# A nanobody against UPF0102 protein LBMAG06_06950

Our target is the Actinomycetota UPF0102 protein LBMAG06_06950, possibly a single domain of it: MTAHERAVVRMARARWAEDLVASTYQRDGYEIIARNWHCREGELDIVAVLQEARVKTIVVVEVRARASNYFGSALESVTPAKQKKLRSAAKKFLAKQSINYSAVRFDVASVMGVKIEIVRDAF

Our starting nanobody, numbered sequentially along the chain: QVQLVESGGGLVQAEGSLRLSCLVSGDTFGISSVGWYRQAPGKQREFVARINVFGSTKYADSVRGRFTISKDNSKKTLYLQMGSLQPEDTAVYYCRLLYRRAYWGQGTQVTVSS

Modelled complex:
């Protein structure tokens, strides 16, 4: 397998992992409002909304691959520097959306094969 | 079948203090993010404070420095110590447990008189 072919396979697996995570959130009642949103401050893999009673929560989901089975390992892979970039990108995203919301939440999802671990409200 | 029961609300004078409690049934307390929201008449329910599974806290700007959130995993109880209360803090306070989706208590009324 060439370097190019290896890169294509990695991209397909990353896209598949993100699709799996997005589907999991949709089954849990979240609405996906953005994917792979980019700005100068950073990138947002998945942005979802959960409307419960009178609370609208914006949920930013960082998707990671190859985390261990240890609980919380996905969070350990998201460095403080990455957390800062995610907060900045989320702020920029929300400024452009004119969305009325009650809270912003950051989740970290890891995908290993078909298994998903989600640390909700991770940071 | 998660149930959340708030207590500790009541009538208090401005600058006073109250401590809210939320008892959580079921097995998910220790693996959930837990927090407090509030809703004043005619307003949207708003975030107050939360503790995630790692013990990290967050506060709304309007309560930072006046309210303290804490929990006791062995008692499956979430607390909100409210100090320097003002009439604007008058609301129904709701306990929330986040496990996949959010679960809510019935609320407890806090009324701050001037």

Every structure and binding effect here is computed rather than measured.

## The CDR3 loop

We begin by mutating the binder's Arg100 to Tyr. The predicted effect on affinity is detrimental. Arginine lies against target Arg120 and makes a backbone hydrogen bond to target Tyr30. Tyrosine only grazes these and target Asp28, and binder Arg101 loses its salt bridge to target Glu52. A rigid ring seems a poor substitute for the flexible arginine.

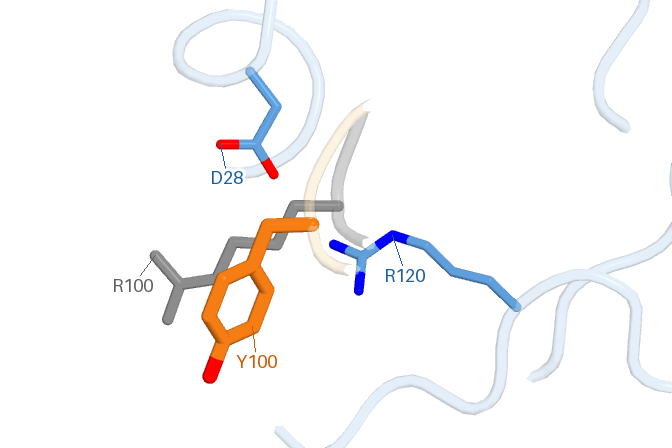
Arg100 to Tyr near target Asp28 and Arg120, with the old side chain gray, the new one orange and target residues blue. These views use one predicted model apiece and draw its polar contacts as dashes; the description keeps to bonds found in a majority of the models.

Next door, when Arg101 to Leu is modeled, the complex is essentially unaffected. The salt bridge to target Glu52 gives way to glancing contacts with target Asp28, Tyr30 and Leu50, while binder Arg50 gains a hydrogen bond to the target Phe123 backbone. The bridge looks dispensable, but we stay with the starting design.

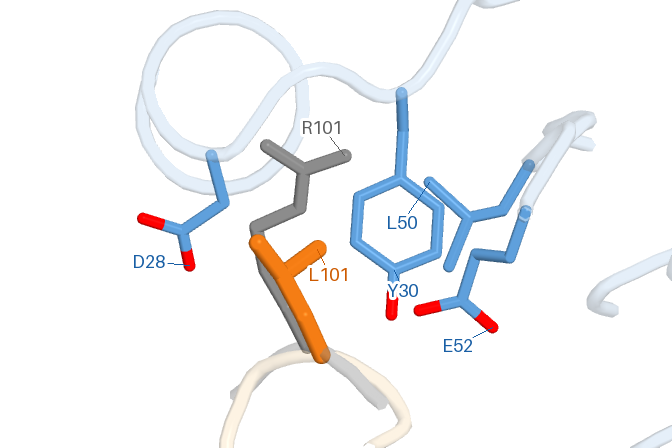
Arg101 to Leu among target Asp28, Tyr30, Leu50 and Glu52.

Now Ala102 to Ser, which seems favorable to predicted binding. Alanine already hydrogen-bonds to target Glu52 through its backbone. Serine keeps that bond and adds one through its hydroxyl, and this fuller contact plausibly outweighs the loss of binder Arg101's salt bridge. This design becomes the running best.

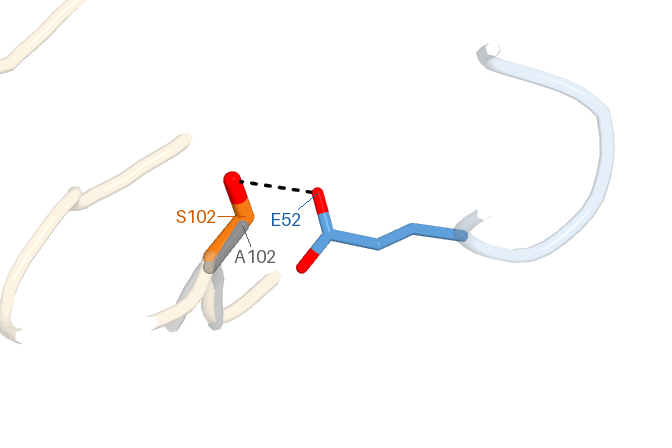
Ala102 to Ser beside target Glu52.

Tyr99 to Arg likely makes the binder tighter than the running best. Tyrosine has no lasting contact with the target, whereas arginine's backbone hydrogen-bonds to target Arg120. Binder Tyr37, in the framework, also settles against target Ala103. Since the new bond uses the backbone, the benefit may come from how the loop sits. We carry Arg99 forward with Ser102.

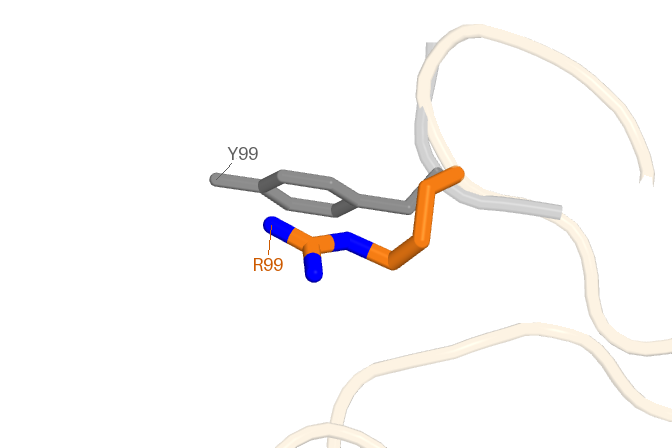
Tyr99 to Arg, with no target residue close enough to draw.

Then comes Arg100 to Leu, and the predicted effect on affinity is strongly detrimental. In the running best, this arginine rests against target Asp28 and Arg120, forms a salt bridge with the aspartate and keeps its backbone bond to target Tyr30. With leucine, the binder cannot be placed reliably. The site apparently suits a long, polar side chain, despite the like charge of target Arg120.

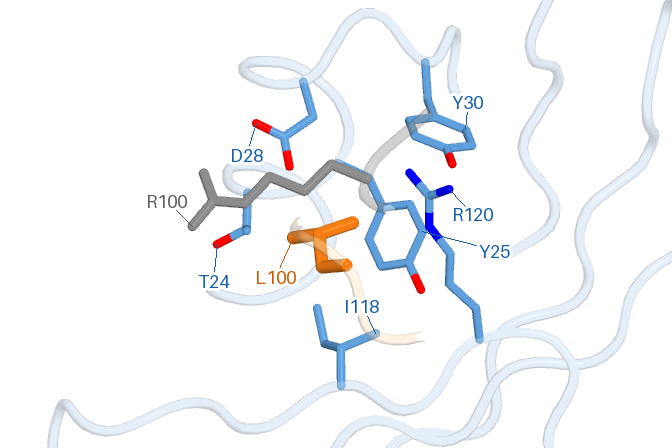
Arg100 to Leu, surrounded by target Tyr25, Asp28, Tyr30 and Arg120.

When we model Arg99 to Glu, the complex is about as stable as before. The backbone bond to target Arg120 survives, though binder Tyr37 leaves target Ala103. If we can reverse the charge so freely, positive charge probably isn't why arginine helps. We keep Arg99.

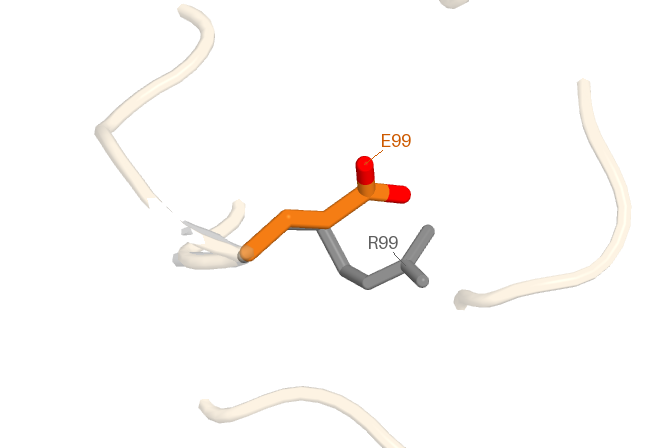
Arg99 to Glu, with no target residue within drawing range.

## Around target Asp121

In CDR1, Ser33 to Pro seems inconsequential for predicted binding. Serine both touches and hydrogen-bonds to target Asp121, and proline keeps only the touch. Binder Tyr37 and Arg100 also lose their packing against target Ala103 and Arg120, respectively. The hydroxyl appears optional, at least with a compact replacement. The running best stands.

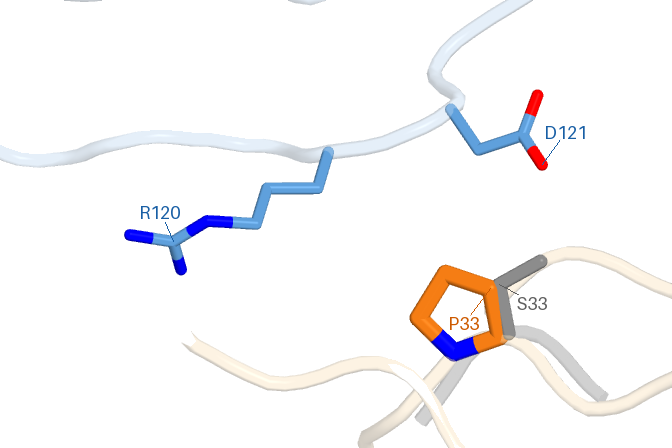
Ser33 to Pro near target Arg120 and Asp121.

In CDR2, Asn52 to Leu likely gives us a looser binder. The asparagine hydrogen-bonds to the backbone of target Asp121 and Ala122. Leucine is similar in size and sits against target Asp121 and Phe123, but its side chain cannot make those bonds, which probably explains the cost. Binder Arg50 also switches its hydrogen bond from the backbone of target Phe123 to that of target Val104. We keep asparagine.

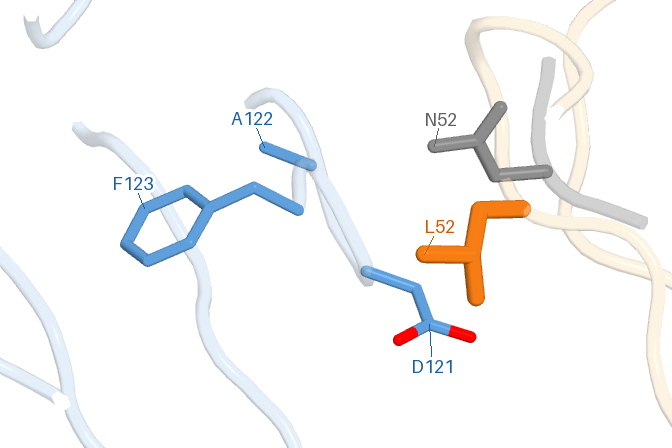
Asn52 to Leu alongside target Asp121, Ala122 and Phe123.

## CDR3 and the target's strands

This round combines Arg96 to Tyr with Arg101 to Leu. The predicted effect on affinity is beneficial. By now, these arginines only brush target Asp121 and Glu52, respectively. Tyr96 finds no stable partner, while Leu101 makes hydrophobic contact with target Leu50. Several contacts disappear, including binder Arg99's backbone bond to target Arg120.

Trading loosely engaged charges for nonpolar packing may help, but we can't divide the credit: Leu101 alone is neutral in the starting design, and Tyr96 is untested alone. Both join the running best.

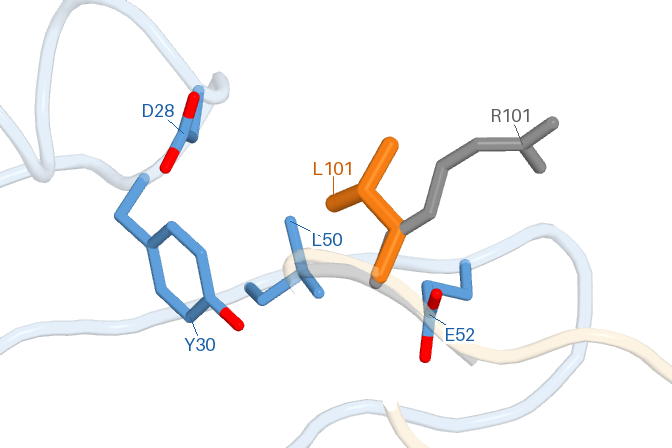
The Arg101 to Leu mutation of this pair, with target Asp28, Tyr30, Leu50 and Glu52.

When Ser102 to Pro is modeled, the complex's stability hardly changes. Both hydrogen bonds to target Glu52 go, but proline nestles against target Leu50 and Glu52, and binder Leu101 reaches target Tyr30. So packing can apparently stand in for hydrogen bonding here. Serine stays.

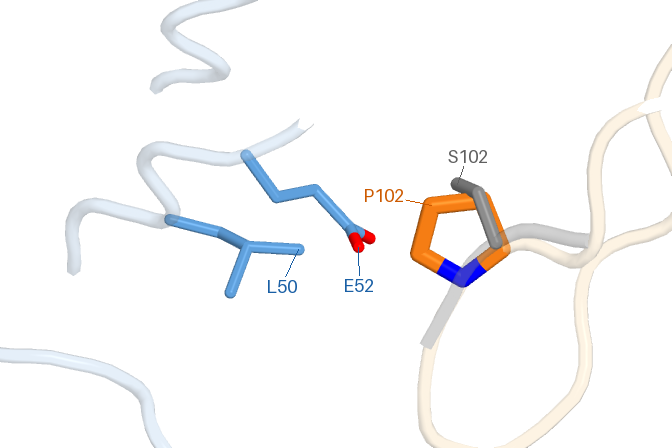
Ser102 to Pro next to target Leu50 and Glu52.

## The target's C-terminal stretch and its neighbors

Together, Ser33 to Arg and Phe54 to Tyr seem highly unfavorable to predicted binding. Arg33 gives up serine's contacts with target Asp121 and lies against target Arg120. Tyr54 keeps phenylalanine's hydrophobic partners, target Leu75 and Val119. CDR3 gains some contacts, while binder Arg50 loses its bond to target Phe123. A bulky cation beside a target arginine could be the problem, as could a hydroxyl on a greasy patch. We can't separate them, and keep neither.

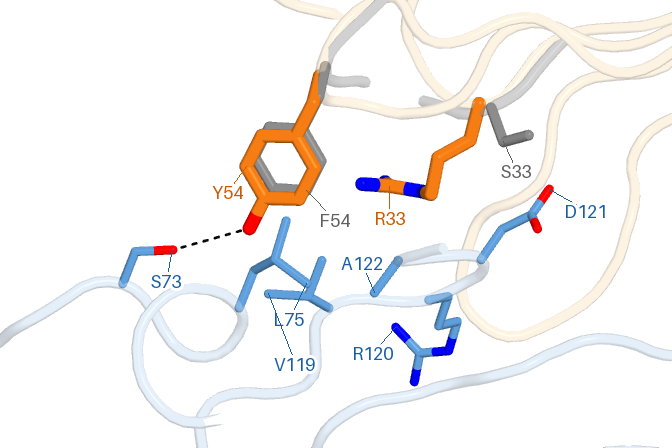
Ser33 to Arg and Phe54 to Tyr, with target Leu75, Val119, Arg120 and Asp121.

Back in CDR3, Leu98 to Pro likely makes the binder much looser. Leucine leans on target Arg105, while proline scarcely reaches it or target Arg120. Although binder Arg99 regains its backbone bond, binder Asn52, Arg100 and Leu101 each lose a packing contact. Losing leucine's nonpolar bulk may unsettle the surrounding interface, and proline's constrained backbone could add to that. Leucine remains.

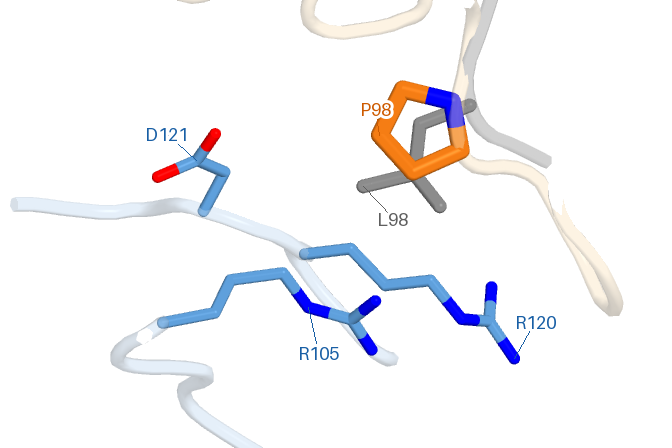
Leu98 to Pro near target Arg105, Arg120 and Asp121.

Now we pair Asn52 to Gly with Ser102 to Ala. The expected effect on affinity is severely detrimental, and no trustworthy bound arrangement emerges. We remove the side chains that hydrogen-bond to the backbone of target Asp121 and Ala122 and to target Glu52. Earlier rounds suggest both losses could matter, but their shares are unknown. We discard the pair.

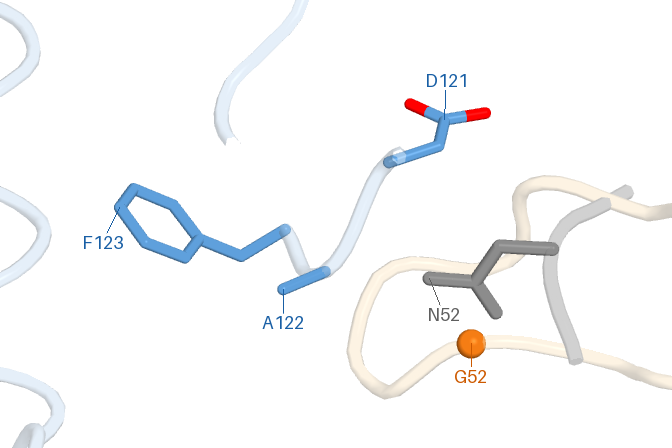
The Asn52 to Gly mutation of this pair, with target Asp121, Ala122 and Phe123.

## Contacts from CDR2 and CDR3

When Phe54 to Met and Ser102 to Tyr are modeled together, the complex is largely unaffected. Methionine holds on to target Leu75 but lets go of target Val119. Tyrosine keeps the backbone bond to target Glu52, covers target Leu50 and Glu52, and hydrogen-bonds to target Arg105. Binder Leu101 also picks up target Tyr30. Both mutations may be harmless, or they may cancel. The running best is unchanged.

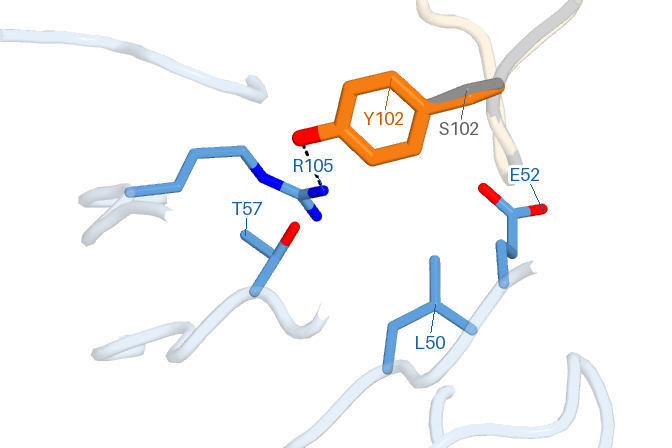
The Ser102 to Tyr mutation of this pair, among target Leu50, Glu52, Thr57 and Arg105.

Leu98 to Glu seems very unfavorable to predicted binding. Glutamate keeps leucine's contact with target Arg105 and even adds a salt bridge. Binder Arg99 recovers its backbone bond, while binder Arg50 loses its bond to target Phe123. These contacts alone don't explain so large a drop. Perhaps stripping water from a carboxylate costs more than the bridge repays. As with proline, leucine's hydrophobic bulk seems to be missed, so we retain it.

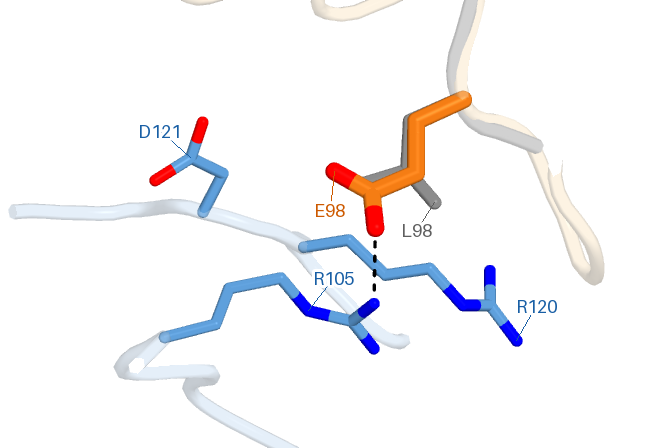
Leu98 to Glu beside target Arg105, Arg120 and Asp121.

Arg99 to Tyr with Leu101 to Arg, restoring both starting residues, likely loosens the binder. Position 99 goes from skimming target Arg120 to having no consistent contact. Position 101 trades packing on target Leu50 for fleeting contacts with target Tyr30, Leu50 and Glu52, while binder Leu98 gains contact with target Arg120. The result fits the earlier gains, though it isolates neither mutation. We keep Arg99 and Leu101.

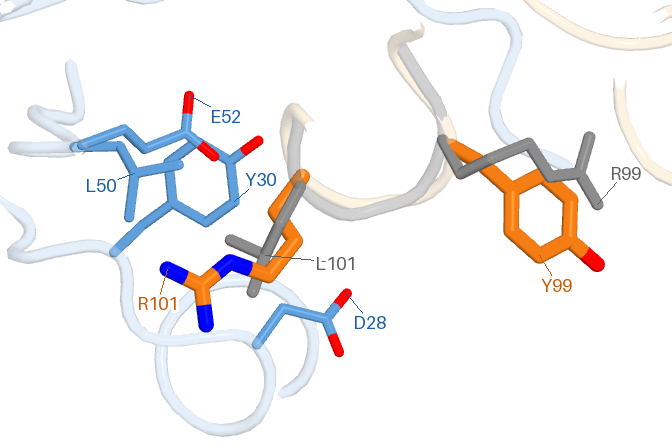
Leu101 to Arg, paired with Arg99 to Tyr, with target Asp28, Tyr30, Leu50 and Glu52.

## What this target wants

The best design comes from round nine and carries Arg96 to Tyr, Tyr99 to Arg, Arg101 to Leu and Ala102 to Ser. It has a confidently modeled interface and is predicted to bind far better than the start.

Its sequence is: QVQLVESGGGLVQAEGSLRLSCLVSGDTFGISSVGWYRQAPGKQREFVARINVFGSTKYADSVRGRFTISKDNSKKTLYLQMGSLQPEDTAVYYCYLLRRLSYWGQGTQVTVSS

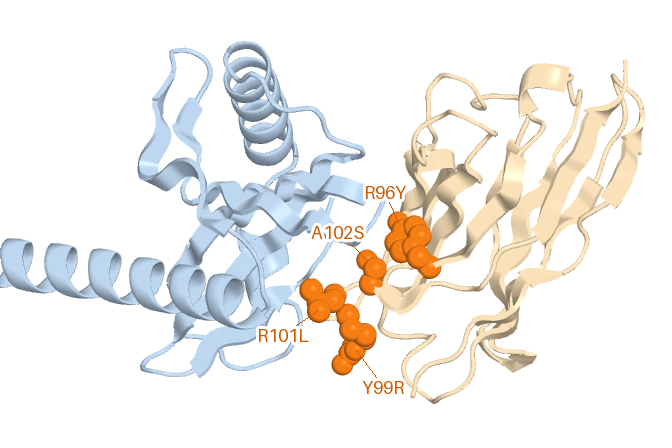
The final complex, with the target pale blue, the binder pale orange and the mutated side chains as orange spheres.

The predictions favor three binder residues most clearly: hydrophobic Leu98 against target Arg105, long, polar Arg100 between target Asp28 and Arg120, and Asn52, whose amide binds the backbone of target Asp121 and Ala122.

Around these, they favor a compact binder residue 33 by target Asp121, a nonpolar 54 over target Leu75 and Val119, and a 102 that engages target Glu52 by hydrogen bonding or packing. Position 99 takes either charge over tyrosine, and Tyr96 with Leu101 helps as a pair. Binder Arg50's salt bridge to target Asp121 and the framework's packing on target Val55 also contribute contacts, but remain untested.

The predictions argue against proline or glutamate at binder position 98, tyrosine or leucine at 100, leucine at 52, and the pairs Arg33 with Tyr54 and Gly52 with Ala102. On this modeled surface, a new salt bridge is no guarantee of a better design.